# Reshaping a Helical Minibinder Against a Dioxygenase Beta Subunit

Target, aromatic-ring-hydroxylating dioxygenase subunit beta from Burkholderiales: MSVVMERPDSTCAAAGGRVPQEVRQRLEDFLAGYCHQIDDGDIDSWPGFFAERCVYEITTRQNVEAGLPIGIMYCEGRGMLEDRIKAMKTANIFEQHVYCHLTGRPEIREEGPASYSLRSNFAIYRTMYTGAAELFATGKYLDTVSLAEGEPFFTRRKVVLDSRSLDTLLVIPF

Starting design, a 67-residue minibinder: SHFSIRGLKPAQSLINFAAEVLTHQGASEEEIERVRQMLREKFDAMTEEDLMGVSFLKIVEFLKSLQ

A model of the two together, with the target as the first chain:
């Protein structure tokens, strides 16, 4: 394990530093595409953003700070994400809200060959069909994205909520 | 931890999903807690291999069987 403290330039700490700009653009486009597809209501496309072997989890800042391993949701593998969508449809659970994912520019770091970690702030608003927009959640995404197969895929999306709990339902993904 | 923690993380997600479905269906807080407890007991009795075979869809079928 190397302890390298050198900062060769004075770029903003939020910048991913050493990843090539082309890679940063591809990763940012991938994150934006995810948000657009989900907010457009295409929940069936959701598992396709993930590699076959992946982790999707939702936890809280409090859980992370306390080192607690079990949070709100933990799905392992694309198949489990597909299973959740099928289960909601079988139970006649359909999203009635319109959602709007707002994300900040990610901090990006290379973790290995064609593997990148990304850290982003988010805020999600939701609007009932007949109601006003309201703030639904804020927090951070801790993601790992692979480019090894050409197209980007999440190998991990960890949602760390600022709130201690969710008030309800998880029909659409974060 | 290793395989036991791995089984517990998905199991908790399945229990939470059951509660979400019941909430959507208008179940009382008492019924939701009863079903959570039933599922905790079922999962506590399973081996890790058996837990890896449980799914969100099987939770829906279980809830239908309680009707």
């Amino acid at each position: 394990m190397s302890v390298v403290m050198e900062r060769p330039d004075s770029t903003c700490a939020a910048a991913g530093g050493r990843v090539p700009q082309e890679v940063r653009q591809r990763l940012e486009d991938f994150l934006a595409g995810y948000c657009h597809q989900i907010d457009d209501g295409d929940i069936d496309s959701w598992p396709g953003f993930f590699a076959e072997r992946c982790v999707y989890e939702i936890t809280t800042r409090q859980n992370v700070e306390a080192g607690l391993p079990i949070g709100i949701m933990y799905c392992e593998g694309r198949g489990m994400l597909e299973d959740r969508i099928k289960a909601m449809k079988t139970a006649n659970i359909f999203e009635q809200h319109v959602y709007c994912h707002l994300t900040g520019r990610p901090e990006i770091r290379e973790e290995g060959p064609a593997s990148y970690s990304l850290r982003s702030n988010f805020a999600i608003y939701r609007t009932m069909y007949t109601g006003a927009a309201e703030l639904f959640a804020t927090g951070k995404y801790l993601d790992t994205v692979s480019l090894a197969e050409g197209e980007p895929f999440f190998t991990r999306r960890k949602v760390v909520l600022d709130s201690r709990s969710l008030d309800t339902l998880l029909v659409i993904p974060f | 931890s290793h395989f036991s923690i791995r089984g517990l993380k998905p199991a908790q997600s399945l229990i939470n999903f059951a509660a979400e479905v019941l909430t959507h269906q208008g179940a009382s807080e008492e019924e939701i807690e009863r079903v959570r407890q039933m599922l905790r007991e079922k999962f506590d009795a399973m081996t890790e291999e058996d837990l890896m075979g449980v799914s969100f869809l099987k939770i829906v079928e279980f809830l239908k069987s309680l009707q």

No assay was run: the structures, like every effect on binding, are a model's predictions.

Enzymes of this family add oxygen to aromatic rings. The site on the target combined three kinds of surface. One helix supplied M80, D83, R84, K86, A87, M88, T90 and A91. Strands supplied E57 and the run from I72 to E76, and loops added P69, I70, G71, I93 and the stretch from L169 to V171. Much of this surface was apolar, with charges at E57, E76, D83, R84 and K86 and exposed backbone that could accept or donate hydrogen bonds.

The binder met it with two helices. In helix 1, K9, P10, Q12, S13 and N16 faced the target's strands and neighbouring loop, F17 lay against the target's helix, and E20, V21 and H24 reached its loops at L169 and I93. In helix 4, F56, L57 and V60 covered the target's helix.

Each candidate below carried one or two substitutions and was compared with the baseline, meaning the best design so far. The starting design was the first baseline.

## 1. F56L

F56 sat in the binder's helix 4. Its ring touched the target's C75, M80, D83 and R84, and its backbone hydrogen-bonded to D83. The substitution F56L kept the position apolar but replaced the ring with a smaller, branched chain.

The candidate was expected to be a much weaker binder, so the baseline remained the starting design. L56 touched only the target's R84, and the backbone hydrogen bonds to D83 from binder positions 56 and 57 were both lost. These losses fit the drop, but they do not show which one mattered.

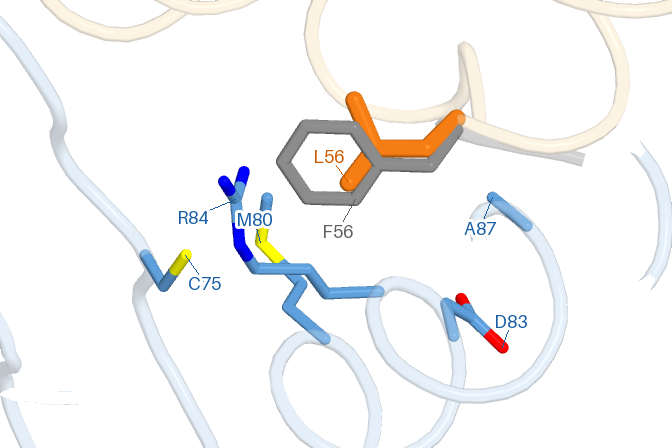
Close-up of F56L near the target's C75, M80, D83, R84 and A87, with the old side chain in gray, the new one in orange and the target's residues in blue. Here and below, any dashes link polar atoms that lie close in one sampled model; the text follows the consensus of the predictions, so the two can differ.

## 2. S13Q and E61D

S13, in helix 1, touched the target's M73, and its side chain hydrogen-bonded to the backbone of Y74. E61, in helix 4, had no steady contact with the target. S13Q lengthened a small polar side chain, while E61D shortened an acidic one.

Together, the two substitutions were predicted to destabilize the complex, and neither was kept. Q13 still hydrogen-bonded to the backbone of Y74 but lost M73, and the binder's K9 and P10 lost contacts with the target's P69 and Y74. The longer glutamine may have crowded a spot that suited serine, though the pair was not tested separately.

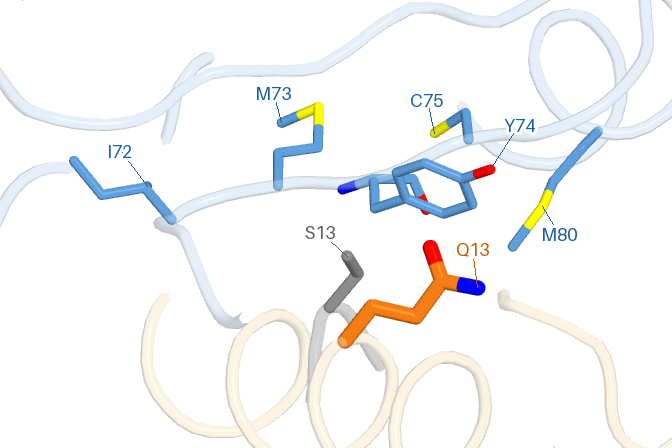
Close-up of S13Q beside the target's I72, M73, Y74, C75 and M80.

## 3. K58E

K58 lay in helix 4 between contact residues but had no steady contact of its own with the target. K58E reversed its charge from positive to negative.

By the score, this candidate was superior, and E58 entered the baseline. The new glutamate did not touch the target either. Elsewhere, the binder's I5 gained P69 and V21 gained A91, while P10 lost Y74. These small shifts do not explain the predicted gain.

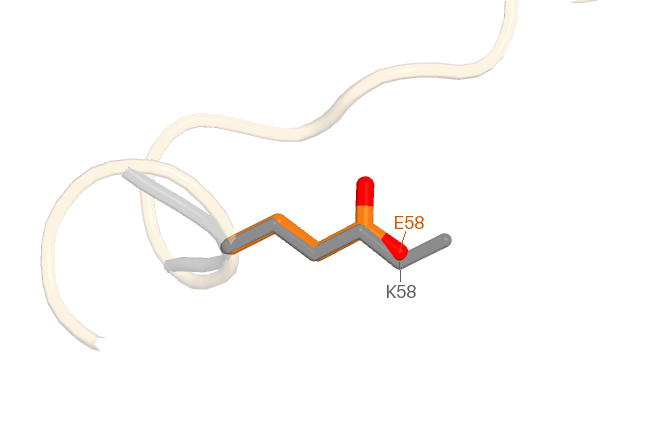
Close-up of K58E, with no target residue close enough to be drawn.

## 4. F17A and E20D

In this baseline, the ring of F17 in helix 1 lay against the target's R84, A87 and M88. One turn along, E20 formed a salt bridge with R84 and touched L169. F17A cut the ring back to a methyl group, and E20D kept the acid on a shorter chain.

The modelled interaction became far weaker, and both substitutions were dropped. Neither new side chain was placed with confidence, so their contacts cannot be read. Losing a large apolar surface at position 17 is a plausible cause, but this candidate alone cannot separate it from the change at position 20.

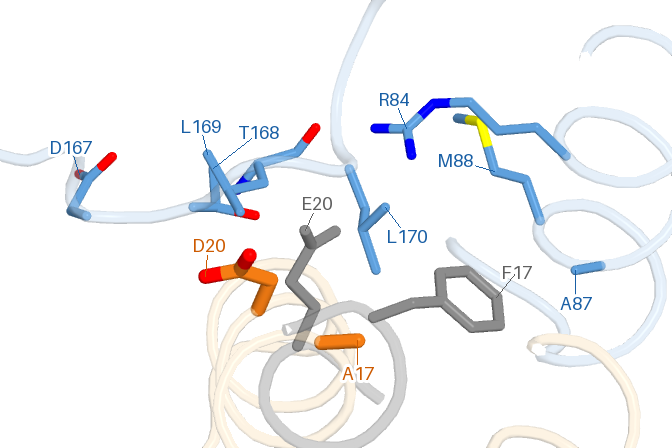
Close-up of F17A and E20D near the target's R84, A87, M88, L169 and L170.

## 5. V60I

V60, in helix 4, rested against the target's A87, T90 and A91, a patch of small side chains. V60I added a single carbon.

This candidate was inferior by the score, and by a wide margin, so V60 stayed. I60 touched only A87. Contacts from the binder's I5, L8 and V21 to the target's P69, I70 and A91 also disappeared, although P10 regained Y74. The likely reason is size: the bulkier side chain may not have fitted the close approach to this patch.

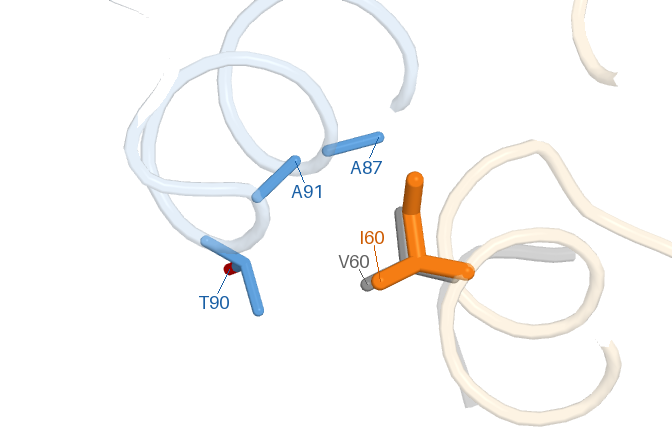
Close-up of V60I against the target's A87, T90 and A91.

## 6. L8Q and K64E

L8, near the start of helix 1, touched the target's I70. K64, near the end of helix 4, made only marginal contact with T90. L8Q exchanged an apolar side chain for a polar one, and K64E reversed a charge.

The pair was predicted to stabilize the complex, and both substitutions joined E58 in the baseline. Q8 still touched I70, E64 remained at the margin near T90, and the binder's P10 regained Y74. That one added contact is thin evidence for a cause, and the gain cannot be divided between the two changes.

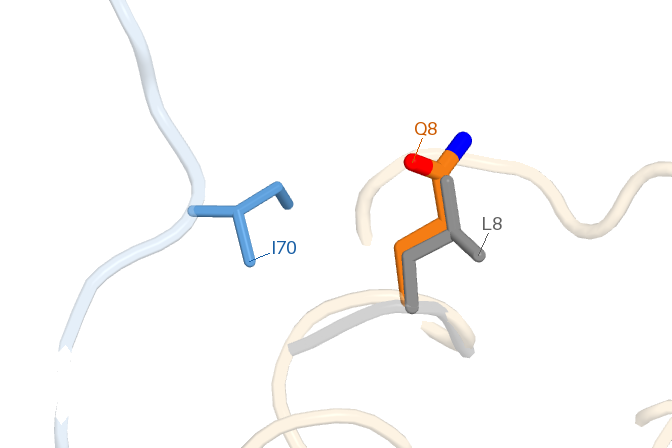
Close-up of L8Q beside the target's I70.

## 7. F17G

The ring of F17 still covered the target's R84, A87 and M88. F17G removed the side chain altogether, with no other change.

A much weaker binder was expected, and F17 was retained. The model gave no reliable placement for this region, so no new contacts can be described. Because F17G stood alone, the predicted loss belongs to position 17. The simplest inference is that the target's helix needs a large apolar side chain there, although glycine can also loosen a helix.

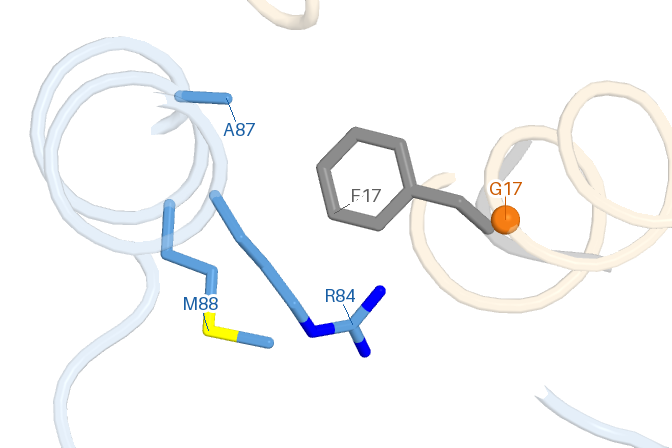
Close-up of F17G laid onto the earlier design's pose, near the target's R84, A87 and M88.

## 8. P10Y

P10, in the first part of helix 1, touched the target's Y74. P10Y replaced its compact ring with a larger aromatic one bearing a hydroxyl group.

The modelled interaction grew stronger, and Y10 was carried forward with Q8, E58 and E64. Y10 touched both Y74 and M80 of the target, and the binder's R6 gained Y74 and E76. In exchange, I5 lost I70 and F56 lost M80. The broader aromatic surface probably helped by covering more of the target around Y74.

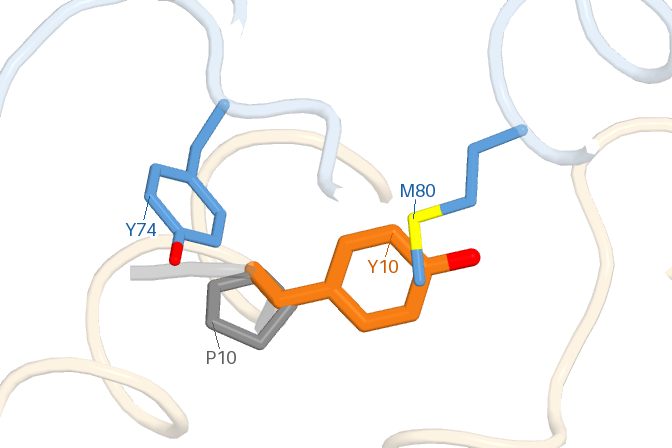
Close-up of P10Y beside the target's Y74 and M80.

## 9. I5M and F56N

I5, at the start of helix 1, touched the target's P69. F56 now met C75, D83 and R84, with its backbone still hydrogen-bonded to D83. I5M exchanged one apolar side chain for another, while F56N put a small polar group in place of a ring.

The candidate was predicted to bind about as well as the baseline, which was left unchanged. M5 kept P69. N56 lost C75 but kept R84 and the backbone hydrogen bond, and added a side-chain hydrogen bond to D83. That polar contact may have offset the lost apolar one, though the two substitutions were not separated.

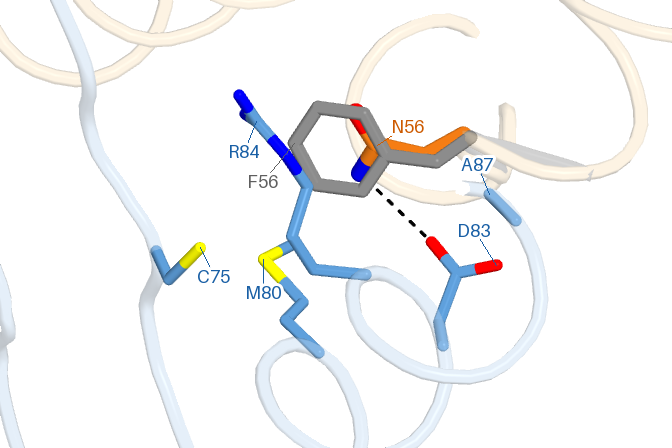
Close-up of F56N near the target's C75, M80, D83, R84 and A87.

## 10. H24F

H24, toward the end of helix 1, touched the target's I93. H24F kept an aromatic ring but made it fully apolar.

By the score, the candidate was neither superior nor inferior in any clear way, and H24 stayed. F24 reached L169 as well as I93, while the binder's V21 lost A91. The gain and the loss may have cancelled.

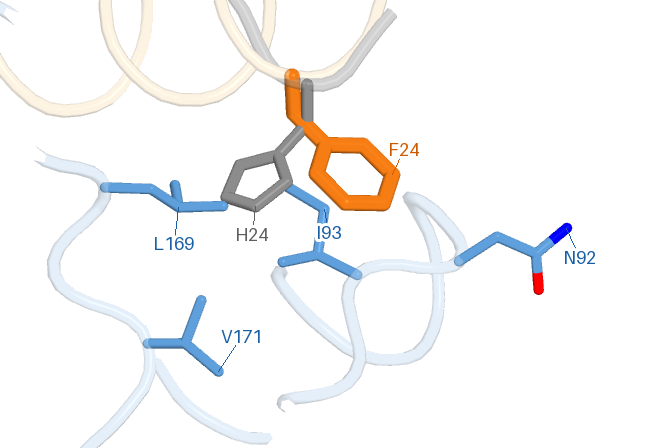
Close-up of H24F near the target's N92, I93, L169 and V171.

## 11. E20D

E20 now touched the target's L169 and L170, and its side chain hydrogen-bonded to the backbone of L170. E20D, tested here by itself, shortened the chain and kept the charge.

No real change in the modelled interaction was expected, and E20 was kept. D20 touched only L169, probably because of its shorter reach, yet the lost contacts carried little predicted cost. In trial 4, then, F17A was probably the more damaging half, although that baseline was a different one.

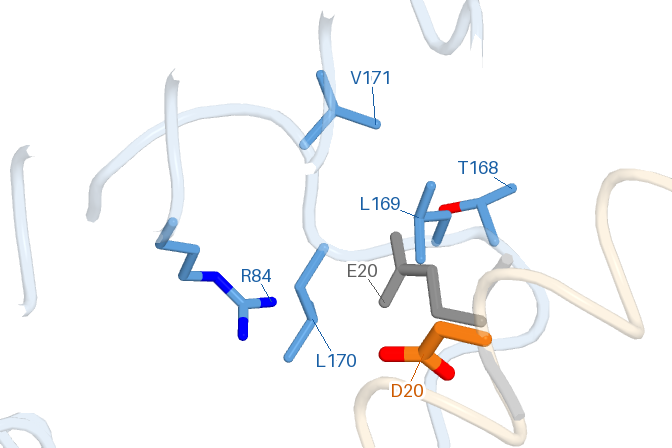
Close-up of E20D near the target's R84, T168, L169, L170 and V171.

## 12. K9I and N16L

K9, in helix 1, formed a salt bridge with the target's E57 and touched P69, I70 and Y74. N16, two turns along, hydrogen-bonded through its side chain to the backbone of I72. K9I and N16L made both positions apolar.

The two together were predicted to destabilize the complex severely, and neither was adopted. I9 kept P69 and Y74 but lost the salt bridge, and L16 touched I72 without the hydrogen bond. Losing polar partners at both places likely contributed, in shares that remain unknown.

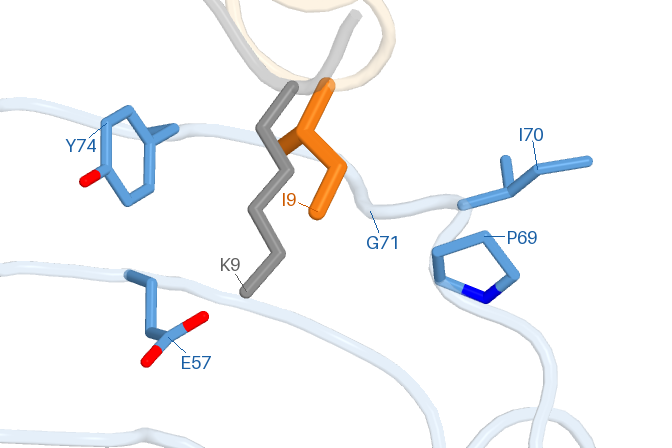
Close-up of K9I near the target's E57, P69, I70, G71 and Y74.

## 13. K9R

K9 was tested again, alone. K9R kept the positive charge that had paired with the target's E57 and made the side chain larger.

The candidate was expected to bind about equally well, so K9 remained. R9 held P69, I70 and Y74 and hydrogen-bonded to the backbone of P69, but its salt bridge with E57 was no longer seen. The new hydrogen bond may have compensated.

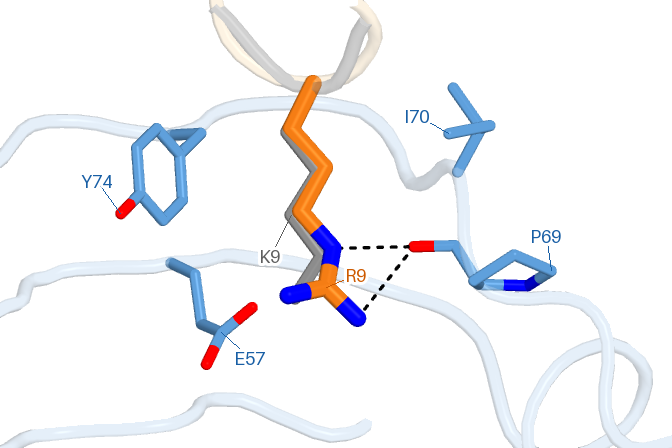
Close-up of K9R near the target's E57, P69, I70 and Y74.

## 14. F56V

F56 still touched the target's C75, D83 and R84, with its backbone hydrogen-bonded to D83. F56V left a small, branched apolar side chain.

Little difference from the baseline was predicted, and F56 stayed. V56 touched D83 and A87, while the backbone hydrogen bonds to D83 from positions 56 and 57 vanished. The contacts do not explain why valine was tolerated here when leucine had fared so badly in the starting design.

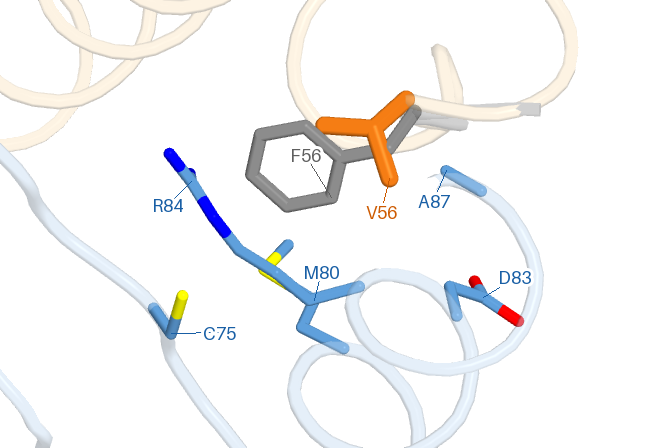
Close-up of F56V near the target's C75, M80, D83, R84 and A87.

## 15. H24W

H24 again touched only the target's I93. H24W introduced the largest aromatic side chain.

Predicted stability was essentially unchanged, and the substitution was not taken up. Like F24, W24 touched I93 and L169, and the binder's V21 again lost A91. Extra aromatic surface here seems to have been offset elsewhere.

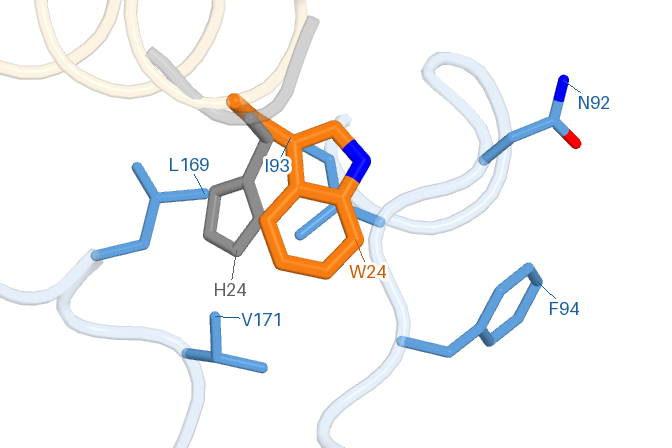
Close-up of H24W near the target's N92, I93, F94, L169 and V171.

## The resulting design

The best design overall was the baseline set in trial 8, which carried L8Q, P10Y, K58E and K64E. It was predicted to be a far stronger binder than the starting design.

Final design: SHFSIRGQKYAQSLINFAAEVLTHQGASEEEIERVRQMLREKFDAMTEEDLMGVSFLEIVEFLESLQ

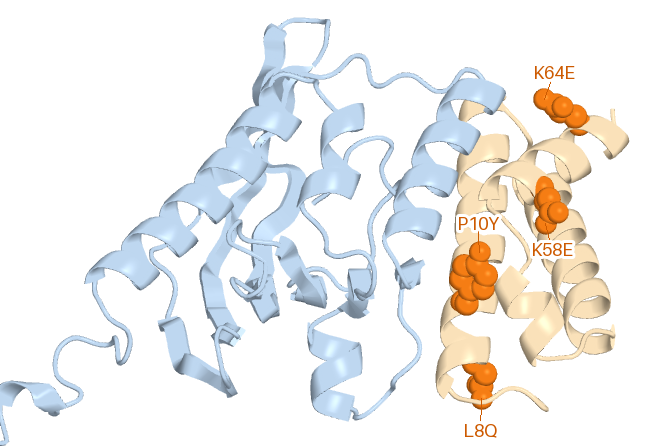
The whole final complex, with the target in pale blue, the binder in pale orange and the side chains that differ from the start shown as orange spheres.

## What this target wants from a binder

The predictions favor a large aromatic side chain at position 17, against the target's R84, A87 and M88. Cutting it back to glycine was very costly, and alanine, tested alongside E20D, fared no better. They also favor a compact valine at position 60, where even one extra carbon was heavily penalized beside A87, T90 and A91. At position 10, tyrosine was preferred to proline, with its ring over Y74 and M80.

Along the target's strands, polar side chains look best. Position 9 accepted either lysine or arginine near E57. Making positions 9 and 16 apolar together was very damaging, so N16, with its hydrogen bond to the backbone of I72, is best left alone until tested singly. A small serine at position 13 also looks preferable, though glutamine there was tried only alongside E61D.

Other positions were more forgiving. Histidine, phenylalanine and tryptophan were nearly equivalent at position 24, as were glutamate and aspartate at position 20. Position 56 is less clear: leucine did badly in the starting design, whereas valine, and asparagine paired with I5M, were tolerated later.

Beyond the direct contacts, glutamate was favored over lysine at position 58, and L8Q with K64E helped as a pair, for reasons the contacts do not reveal. What to avoid, on these predictions, is shrinking F17, adding bulk at V60, or stripping the polar groups that face the target's strands.